# Fitting a nanobody to a Corynebacterium SocA family protein

A surface that mixes aromatic rings with charged groups poses a chemical problem. The rings offer nonpolar contact, while the charges give up water at a cost that a well-placed partner must repay. The largely helical site considered here, on a SocA family protein from Corynebacterium, is such a surface.

Target sequence: MATVLDAGQYITELVPNVDKMKLYKLCYFAQGWNLAWTGRRLFPEDFQAWTYGPVPVELRNCTDPIANGNTIPFVPRGDSSELTVAEKRTIESIVDFYGKSRSFQLSFESHGLAWREARGGLPNESRSSDVLHTATIRREFIEYLRSSEENPVAPRENLFPEHVTLEEGLSLADQVKETWKDSLALLATR

Starting nanobody: QVQLQESGGGLVQAGGSLRLSCAASGGTLSDYTMGWFRQAPGKEREFVAASTLDGSLTYYADSVRGRFTISRDNAKNTVYLEMNSLKPEDTAVYYCAARKRFAVDFTKPSSYKFWGQGTQVTVSS

The predicted pose of the binder on its target:
């Protein structure tokens, strides 16, 4: 299974000079959508409920020593070749959908159900090391899949996930039909 | 389903202040991201301010940053817009909006599902 370092490295290849906050939130959205689409984690590492949203602490600790101000040029010990084609397509879809958003917009949007559950009623500016629960992340993103007006396009490789209900699968297929052309154009330029 | 009701609009002279309120019923505001929007005659509805569901982060349109403050009192199930140093170009109908779901751009009206009826703010020169 690829690690968050491998996923983070791929994101730095797709988004040169990505800032720290954007890198962390793109990893969060990649994990969340992968859970919704496939029922499986993209990577095994957890997120902690920090003040500005979920943080993959292993990635942060790996990249902080080599950061260039607020930007991350690469991920030490990350290897994007450890990702399968399907995992790469997942990350590409997330970057296509979220990559032009400002870091603060992504931080703002990452204060969802799983983050709030992990905070457990702490004051807004308090620090927390509490881990977001995988089941709650999955529930949050399945709800986005069912009811949000705009979602990232699920890669074709994710159309038949092992652990998705028929209702979830039909909603996903409808979304893919609506936006498939844009994702194929993106993939064709890689 | 949450229902939203704005109040506190009115006529004020330039340089003056107003405080808008948005009371919620049929739902708990701590479950929602809240926004304020405004619409001047003949113009599209535009973003003013937003607050995360717990108030931990706020964001403002450039045209109001430093003059307007969004806040919430989740115990009273109410969100506020405190407007200071008002200008004639602030004249508009102000709308409170709420959403639960992720939005690509929380500054777009299409990102919000629940809306109040609006309250008129008129700033005379």
């Amino acid at each position: 299974m690829a690690t968050v370092l491998d996923a983070g490295q791929y994101i730095t290849e797709l988004v040169p000079n990505v800032d720290k906050m954007k890198l962390y939130k793109l990893c969060y959205f990649a994990q969340g959508w992968n859970l919704a689409w496939t029922g499986r984690r993209l990577f095994p590492e957890d997120f902690q409920a920090w003040t500005y949203g979920p943080v993959p602490v292993e990635l942060r600790n790996c990249t902080d020593p080599i950061a260039n101000g607020n930007t991350i040029p690469f991920v030490p010990r990350g290897d994007s070749s450890e990702l399968t084609v399907a995992e790469k397509r997942t990350i590409e879809s997330i970057v296509d959908f979220y990559g032009k958003s400002r870091s603060f917009q992504l931080s703002f949007e990452s204060h969802g159900l799983a983050w709030r559950e992990a905070r457990g009623g702490l004051p807004n500016e308090s620090r927390s090391s509490d881990v977001l629960h995988t089941a709650t992340i999955r529930r949050e993103f399945i709800e986005y899949l069912r009811s949000s007006e705009e979602n990232p396009v699920a890669p074709r490789e994710n159309l038949f996930p092992e652990h998705v209900t028929l209702e979830e699968g039909l909603s996903l297929a409808d979304q893919v039909k609506e936006t498939w052309k844009d994702s194929l154009a993106l993939l064709a330029t890689r | 389903q949450v229902q939203l009701q704005e109040s506190g609009g009115g006529l004020v002279q330039a340089g003056g202040s107003l405080r808008l309120s948005c009371a919620a019923s049929g739902g708990t505001l701590s479950d929602y991201t809240m926004g304020w929007f405004r619409q001047a005659p003949g113009k599209e509805r535009e973003f003013v301010a937003a607050s995360t569901l717990d108030g931990s982060l706020t964001y403002y349109a450039d045209s109001v940053r430093g003059r307007f403050t969004i806040s919430r009192d989740n115990a009273k199930n109410t969100v506020y817009l405190e407007m200071n140093s008002l200008k004639p170009e602030d004249t508009a109908v102000y709308y409170c909006a709420a959403r639960k779901r992720f939005a690509v751009d929380f500054t777009k009206p299409s990102s919000y599902k629940f809306w109040g009826q609006g309250t008129q703010v008129t700033v005379s020169s």

All structures and binding changes come from computation, and none from laboratory measurement. Numbering runs sequentially along each chain and follows no antibody convention. Each candidate is built on, and compared with, the baseline, meaning the best design so far.

## T33R

Binder T33, in CDR1, rests against the target's F108. For the T33R variant, the predicted binding affinity improves, and it becomes the baseline.

The arginine forms a salt bridge with target E109 and a hydrogen bond to its backbone. Reaching this acid, which threonine does not touch, probably outweighs the contacts lost elsewhere with target N124 and Y144.

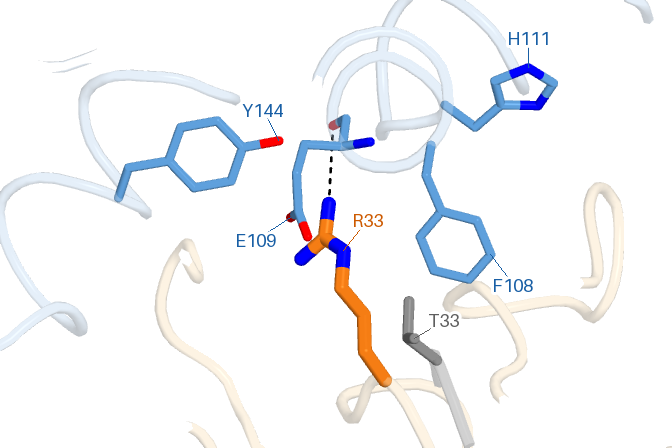
T33R beside target F108, E109 and Y144, with the old side chain gray, the new one orange and target residues blue. These views use one predicted model apiece and draw its polar contacts as dashes; a bond that most other predictions lack is treated as absent in the text.

## T52D

In CDR2, binder T52 lies against target F108 and H111. The T52D variant is predicted to engage the target about as strongly as the baseline does, so threonine stays.

Aspartate keeps the F108 contact and hydrogen-bonds to H111. The new bond may do no more than repay the cost of drawing a carboxylate out of water.

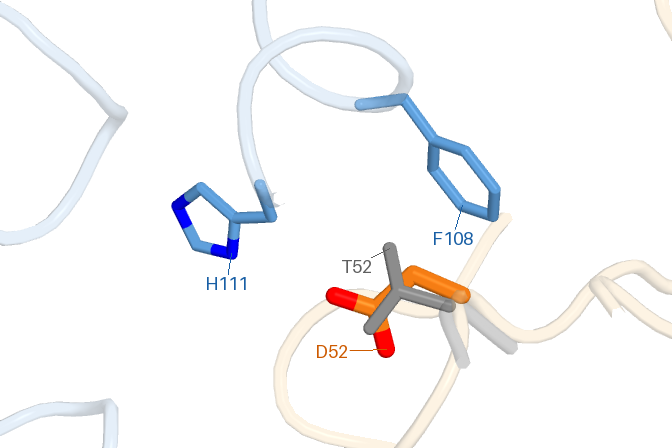
T52D with target F108 and H111.

## L57S

Binder L57, also in CDR2, touches target Y52, F108 and H111. In the model, L57S helps binding, and it is carried forward.

Serine gives up Y52 and F108 but hydrogen-bonds to H111. Elsewhere, binder D54 gains a salt bridge with target R116, and binder R101 with target E150. The benefit may owe as much to this resettling as to the hydroxyl itself.

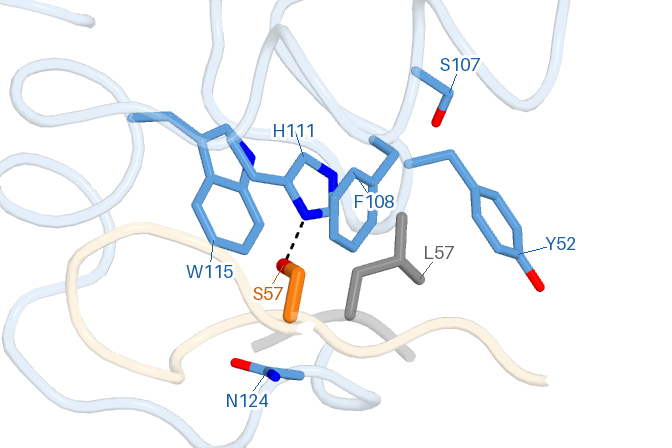
L57S among target Y52, F108 and H111.

## F102Y

Binder F102, in CDR3, sits among target F97, Y98, L106 and E109. With F102Y included, the binder is expected to underperform the baseline, which keeps phenylalanine.

Tyrosine loses L106 but reaches target F29 and Y144, so lack of contact does not explain the decline. Its hydroxyl has no evident hydrogen-bond partner and may be costly to bury in this mostly nonpolar pocket.

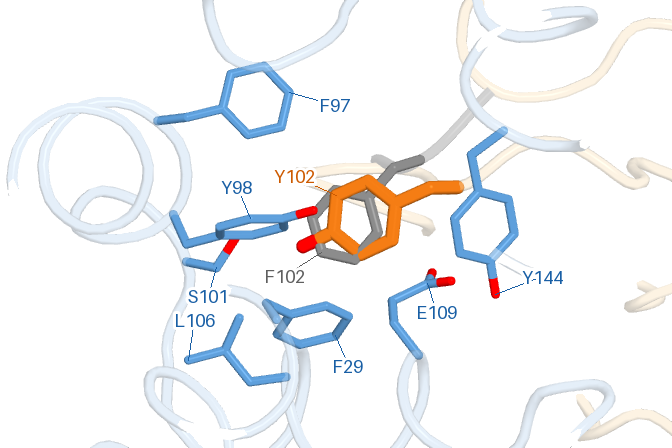
F102Y among target F29, F97, Y98, L106, E109 and Y144.

## F106Y

Another CDR3 ring, binder F106, lies across target F104, Q105 and F108. The forecast for F106Y is much worse binding, and the substitution is dropped.

The variant cannot be placed reliably on the target, leaving no contacts to interpret. That one hydroxyl matters so much suggests a position with exacting demands on shape or polarity.

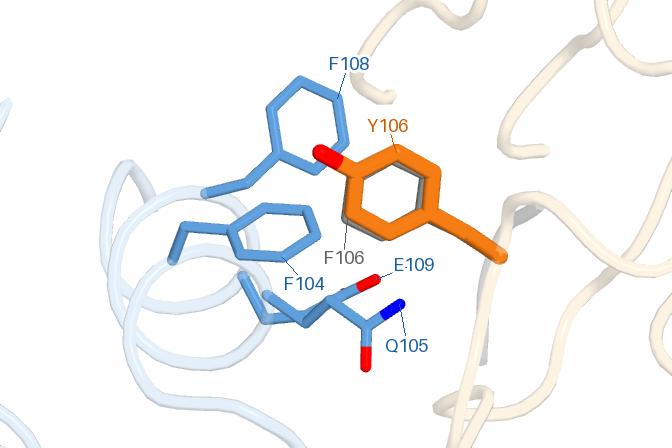
F106Y with target F104, Q105, F108 and E109.

## F102I

This candidate replaces binder F102, with its contacts to target F97, Y98, L106 and E109, by isoleucine. The computed affinity improves, and F102I joins the baseline.

Isoleucine keeps Y98 and E109 and exchanges the others for target F29, F141 and Y144. The backbone of neighbouring binder A103 also gains a hydrogen bond to E109. A compact, branched hydrocarbon plausibly seats the loop better than either ring.

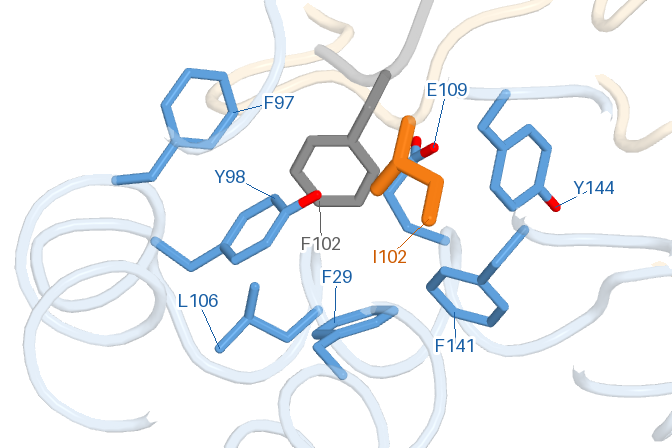
F102I among target F29, Y98, E109, F141 and Y144.

## R99W

Binder R99, in CDR3, forms a salt bridge with target E109. The R99W variant is modelled as engaging the target far less strongly than the baseline, and arginine remains.

Tryptophan only grazes target E149. Binder R33 also loses its hydrogen bonds to the E109 backbone and to target Y144, and new bonds from CDR2 evidently do not compensate. Replacing the charge with a bulky ring seems to unsettle the whole network around E109.

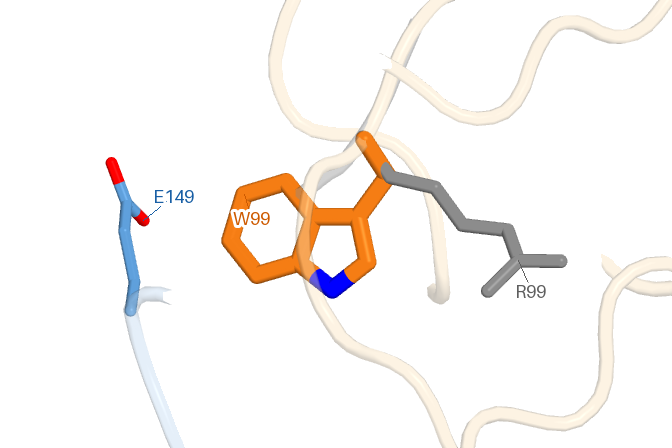
R99W near target E149, with the old binder superimposed on the new pose.

## I102M

Binder I102 nestles among target F29, Y98, E109, F141 and Y144. For this binder, I102M is predicted to hinder binding, and it is set aside.

Methionine touches the same residues, so the pocket contacts do not explain the difference, although binder R101 loses a hydrogen bond to the backbone of target E150. A flexible chain may hold the loop less firmly than a β-branched one.

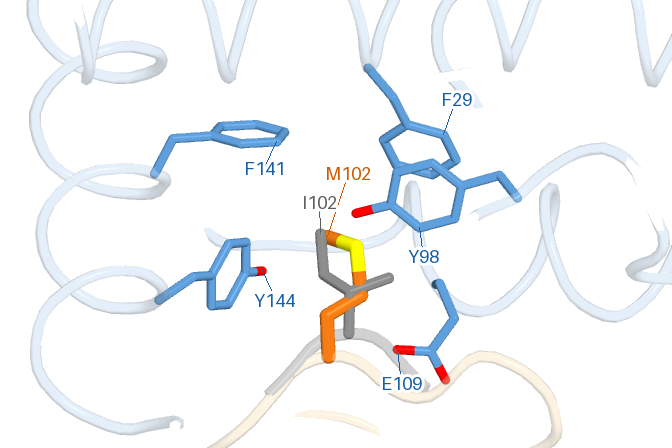
I102M among target F29, Y98, E109, F141 and Y144.

## R33W

Binder R33 now pairs with the charge of target E109 and hydrogen-bonds to its backbone and to target Y144. Carrying R33W, the binder is expected to fall short of the baseline, so arginine is retained.

Tryptophan lies against target F108, E109 and G112 but makes none of those polar bonds. Since threonine also ranks below arginine, charge and hydrogen bonding appear to matter more here than bulk.

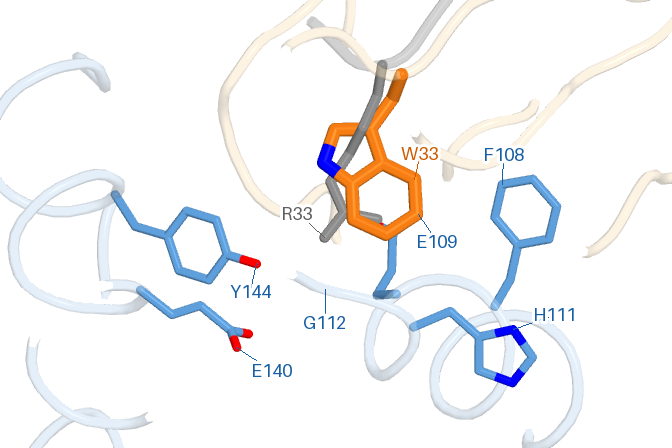
R33W with target F108, E109, G112 and Y144.

## F106L

Leucine takes the place of binder F106, the ring against target F104, Q105 and F108. The short version for F106L is that much worse binding is predicted, and phenylalanine stays.

As with tyrosine, no dependable bound arrangement emerges. Being nonpolar is apparently not enough at this position, and leucine's forked end may suit the surface poorly.

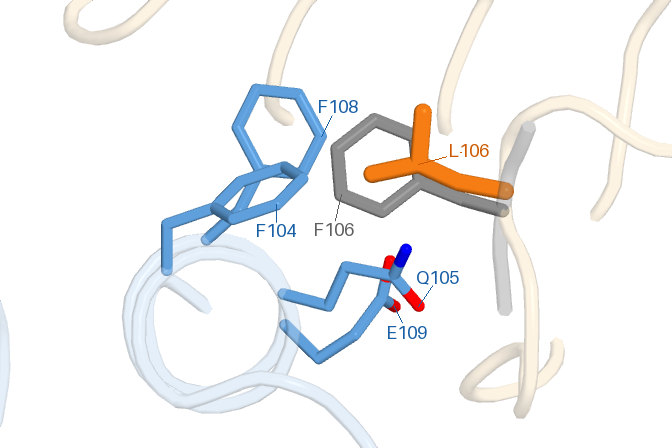
F106L with target F104, Q105, F108 and E109.

## A103N

Binder A103, in CDR3, hydrogen-bonds to target E109 through its backbone. For the A103N variant, the modelled affinity declines, and the baseline is unchanged.

Asparagine contacts target F97 and Y98 and hydrogen-bonds to target S101 and the F97 backbone, but the binder shifts. Its R33 loses hydrogen bonds to E109 and Y144, while its D31 gains a salt bridge with target R146 yet approaches the like charge of E143. The larger side chain seems to make local bonds at the expense of the overall fit.

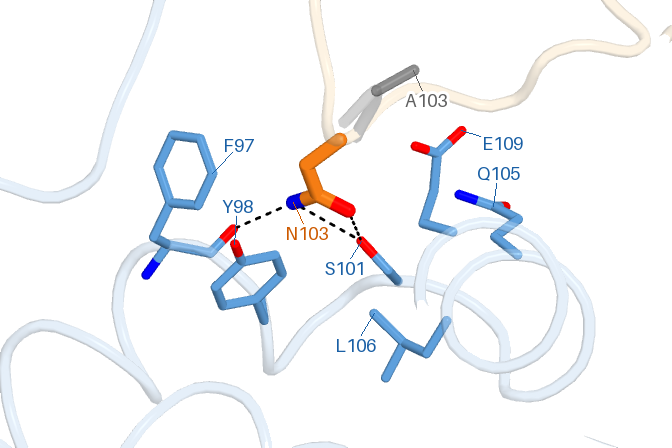
A103N with target F97, Y98, S101 and E109.

## K100R

Binder K100, in CDR3, touches target S147. The K100R variant is computed to engage the target less strongly than the baseline, and it is not kept.

Arginine retains S147 and adds a salt bridge with target E143. However, binder D54 loses packing against target R116, and binder R101 its bond to the target's E150 backbone. These losses may offset the new ion pair, though the cause is uncertain.

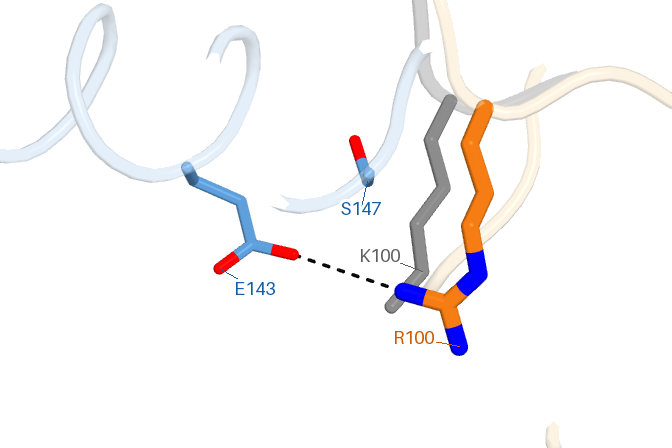
K100R with target E143 and S147.

## S57T

In the current baseline, binder S57 touches target F108 and H111 and hydrogen-bonds to the histidine. S57T is binding-neutral in the model, so serine stays.

Threonine preserves these contacts and adds a hydrogen bond to target N124. There seems to be room for its methyl group, but the extra bond brings no clear predicted benefit.

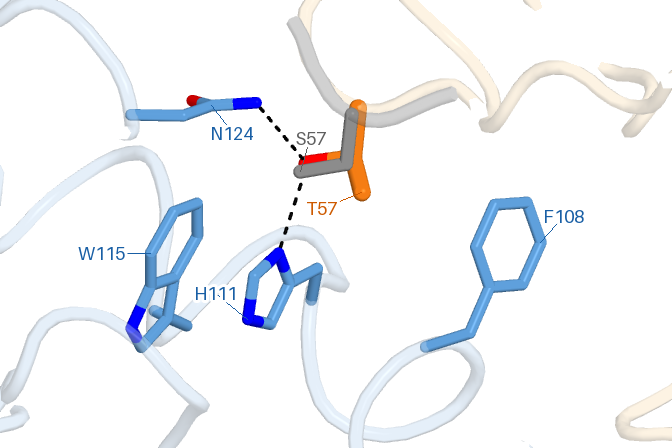
S57T with target F108, H111 and N124.

## Y59N

Binder Y59, in CDR2, leans on target F104 and F108. With Y59N, the binder is expected to track the baseline closely, and tyrosine is kept.

Asparagine retains F108 and loses F104. The ring's contact with F104 therefore appears dispensable, in contrast to the sensitivity of binder position 106 on the same patch.

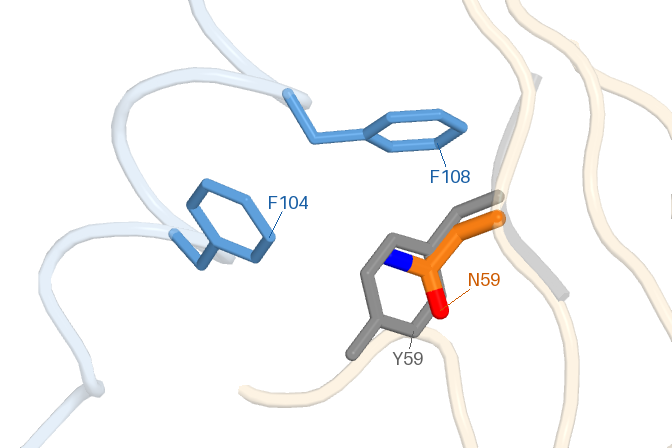
Y59N with target F104 and F108.

## L53P, S57L and F106M

Three binder residues change together. L53, in CDR2, only brushes target L113 and R116; S57 touches target F108 and hydrogen-bonds to H111; and F106 covers target F104, Q105 and F108. The forecast for the trio is better binding, and all three are carried forward.

Proline makes light contact with target H111 and R116. The restored leucine spans target Y52, F104, F108 and H111. Methionine keeps phenylalanine's partners and adds a backbone hydrogen bond to Q105. Elsewhere, the backbone of binder S30 bonds to R116, while binder D54 loses its salt bridge there.

No substitution can be credited alone. Methionine may adapt to a surface that tyrosine and leucine fit poorly, and leucine's return at 57, after serine earlier displaced it, suggests that the preference there depends on the surrounding residues.

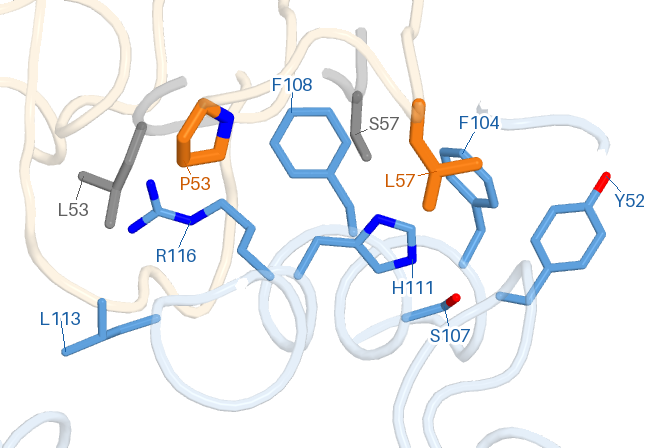
S57L and L53P with target Y52, F104, F108, H111, L113 and R116.

## The resulting design

The best design overall differs from the start by T33R, L53P, F102I and F106M. Its predicted binding is far better than the starting nanobody's, and its interface is modelled with confidence.

Final nanobody: QVQLQESGGGLVQAGGSLRLSCAASGGTLSDYRMGWFRQAPGKEREFVAASTPDGSLTYYADSVRGRFTISRDNAKNTVYLEMNSLKPEDTAVYYCAARKRIAVDMTKPSSYKFWGQGTQVTVSS

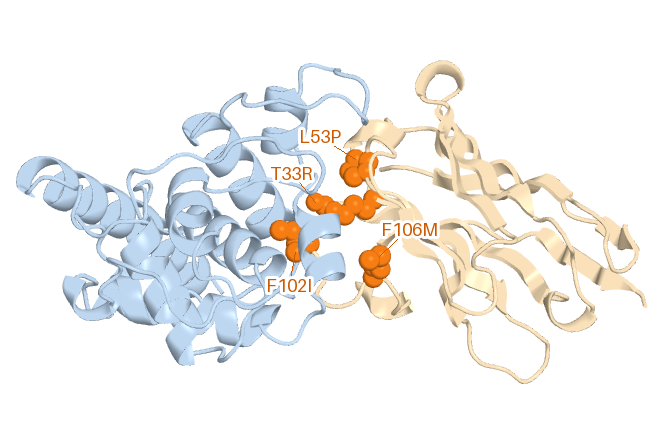
The final complex, with the target pale blue, the binder pale orange and side chains that differ from the start as orange spheres.

## What this target wants

The predictions favor positive charge and hydrogen-bond donors around target E109, supplied by binder R33 and R99, and disfavor tryptophan at either position. The pocket lined by target F29, Y98, F141 and Y144 is best served by compact, branched isoleucine at binder 102, ahead of the rings and methionine tried there. Next to it, small A103 is preferred to asparagine, and lysine to arginine at binder 100.

On the patch around target F104 and F108, binder 106 needs a closely matched nonpolar side chain: phenylalanine, or methionine in the company of P53 and L57. Tyrosine and leucine there are to be avoided. CDR2 looks more forgiving, accepting aspartate at 52, asparagine at 59 and, depending on context, a small hydroxyl-bearing residue or leucine at 57. Throughout, the predictions favor preserving the network around E109 and the fit of CDR3 over simply adding contacts.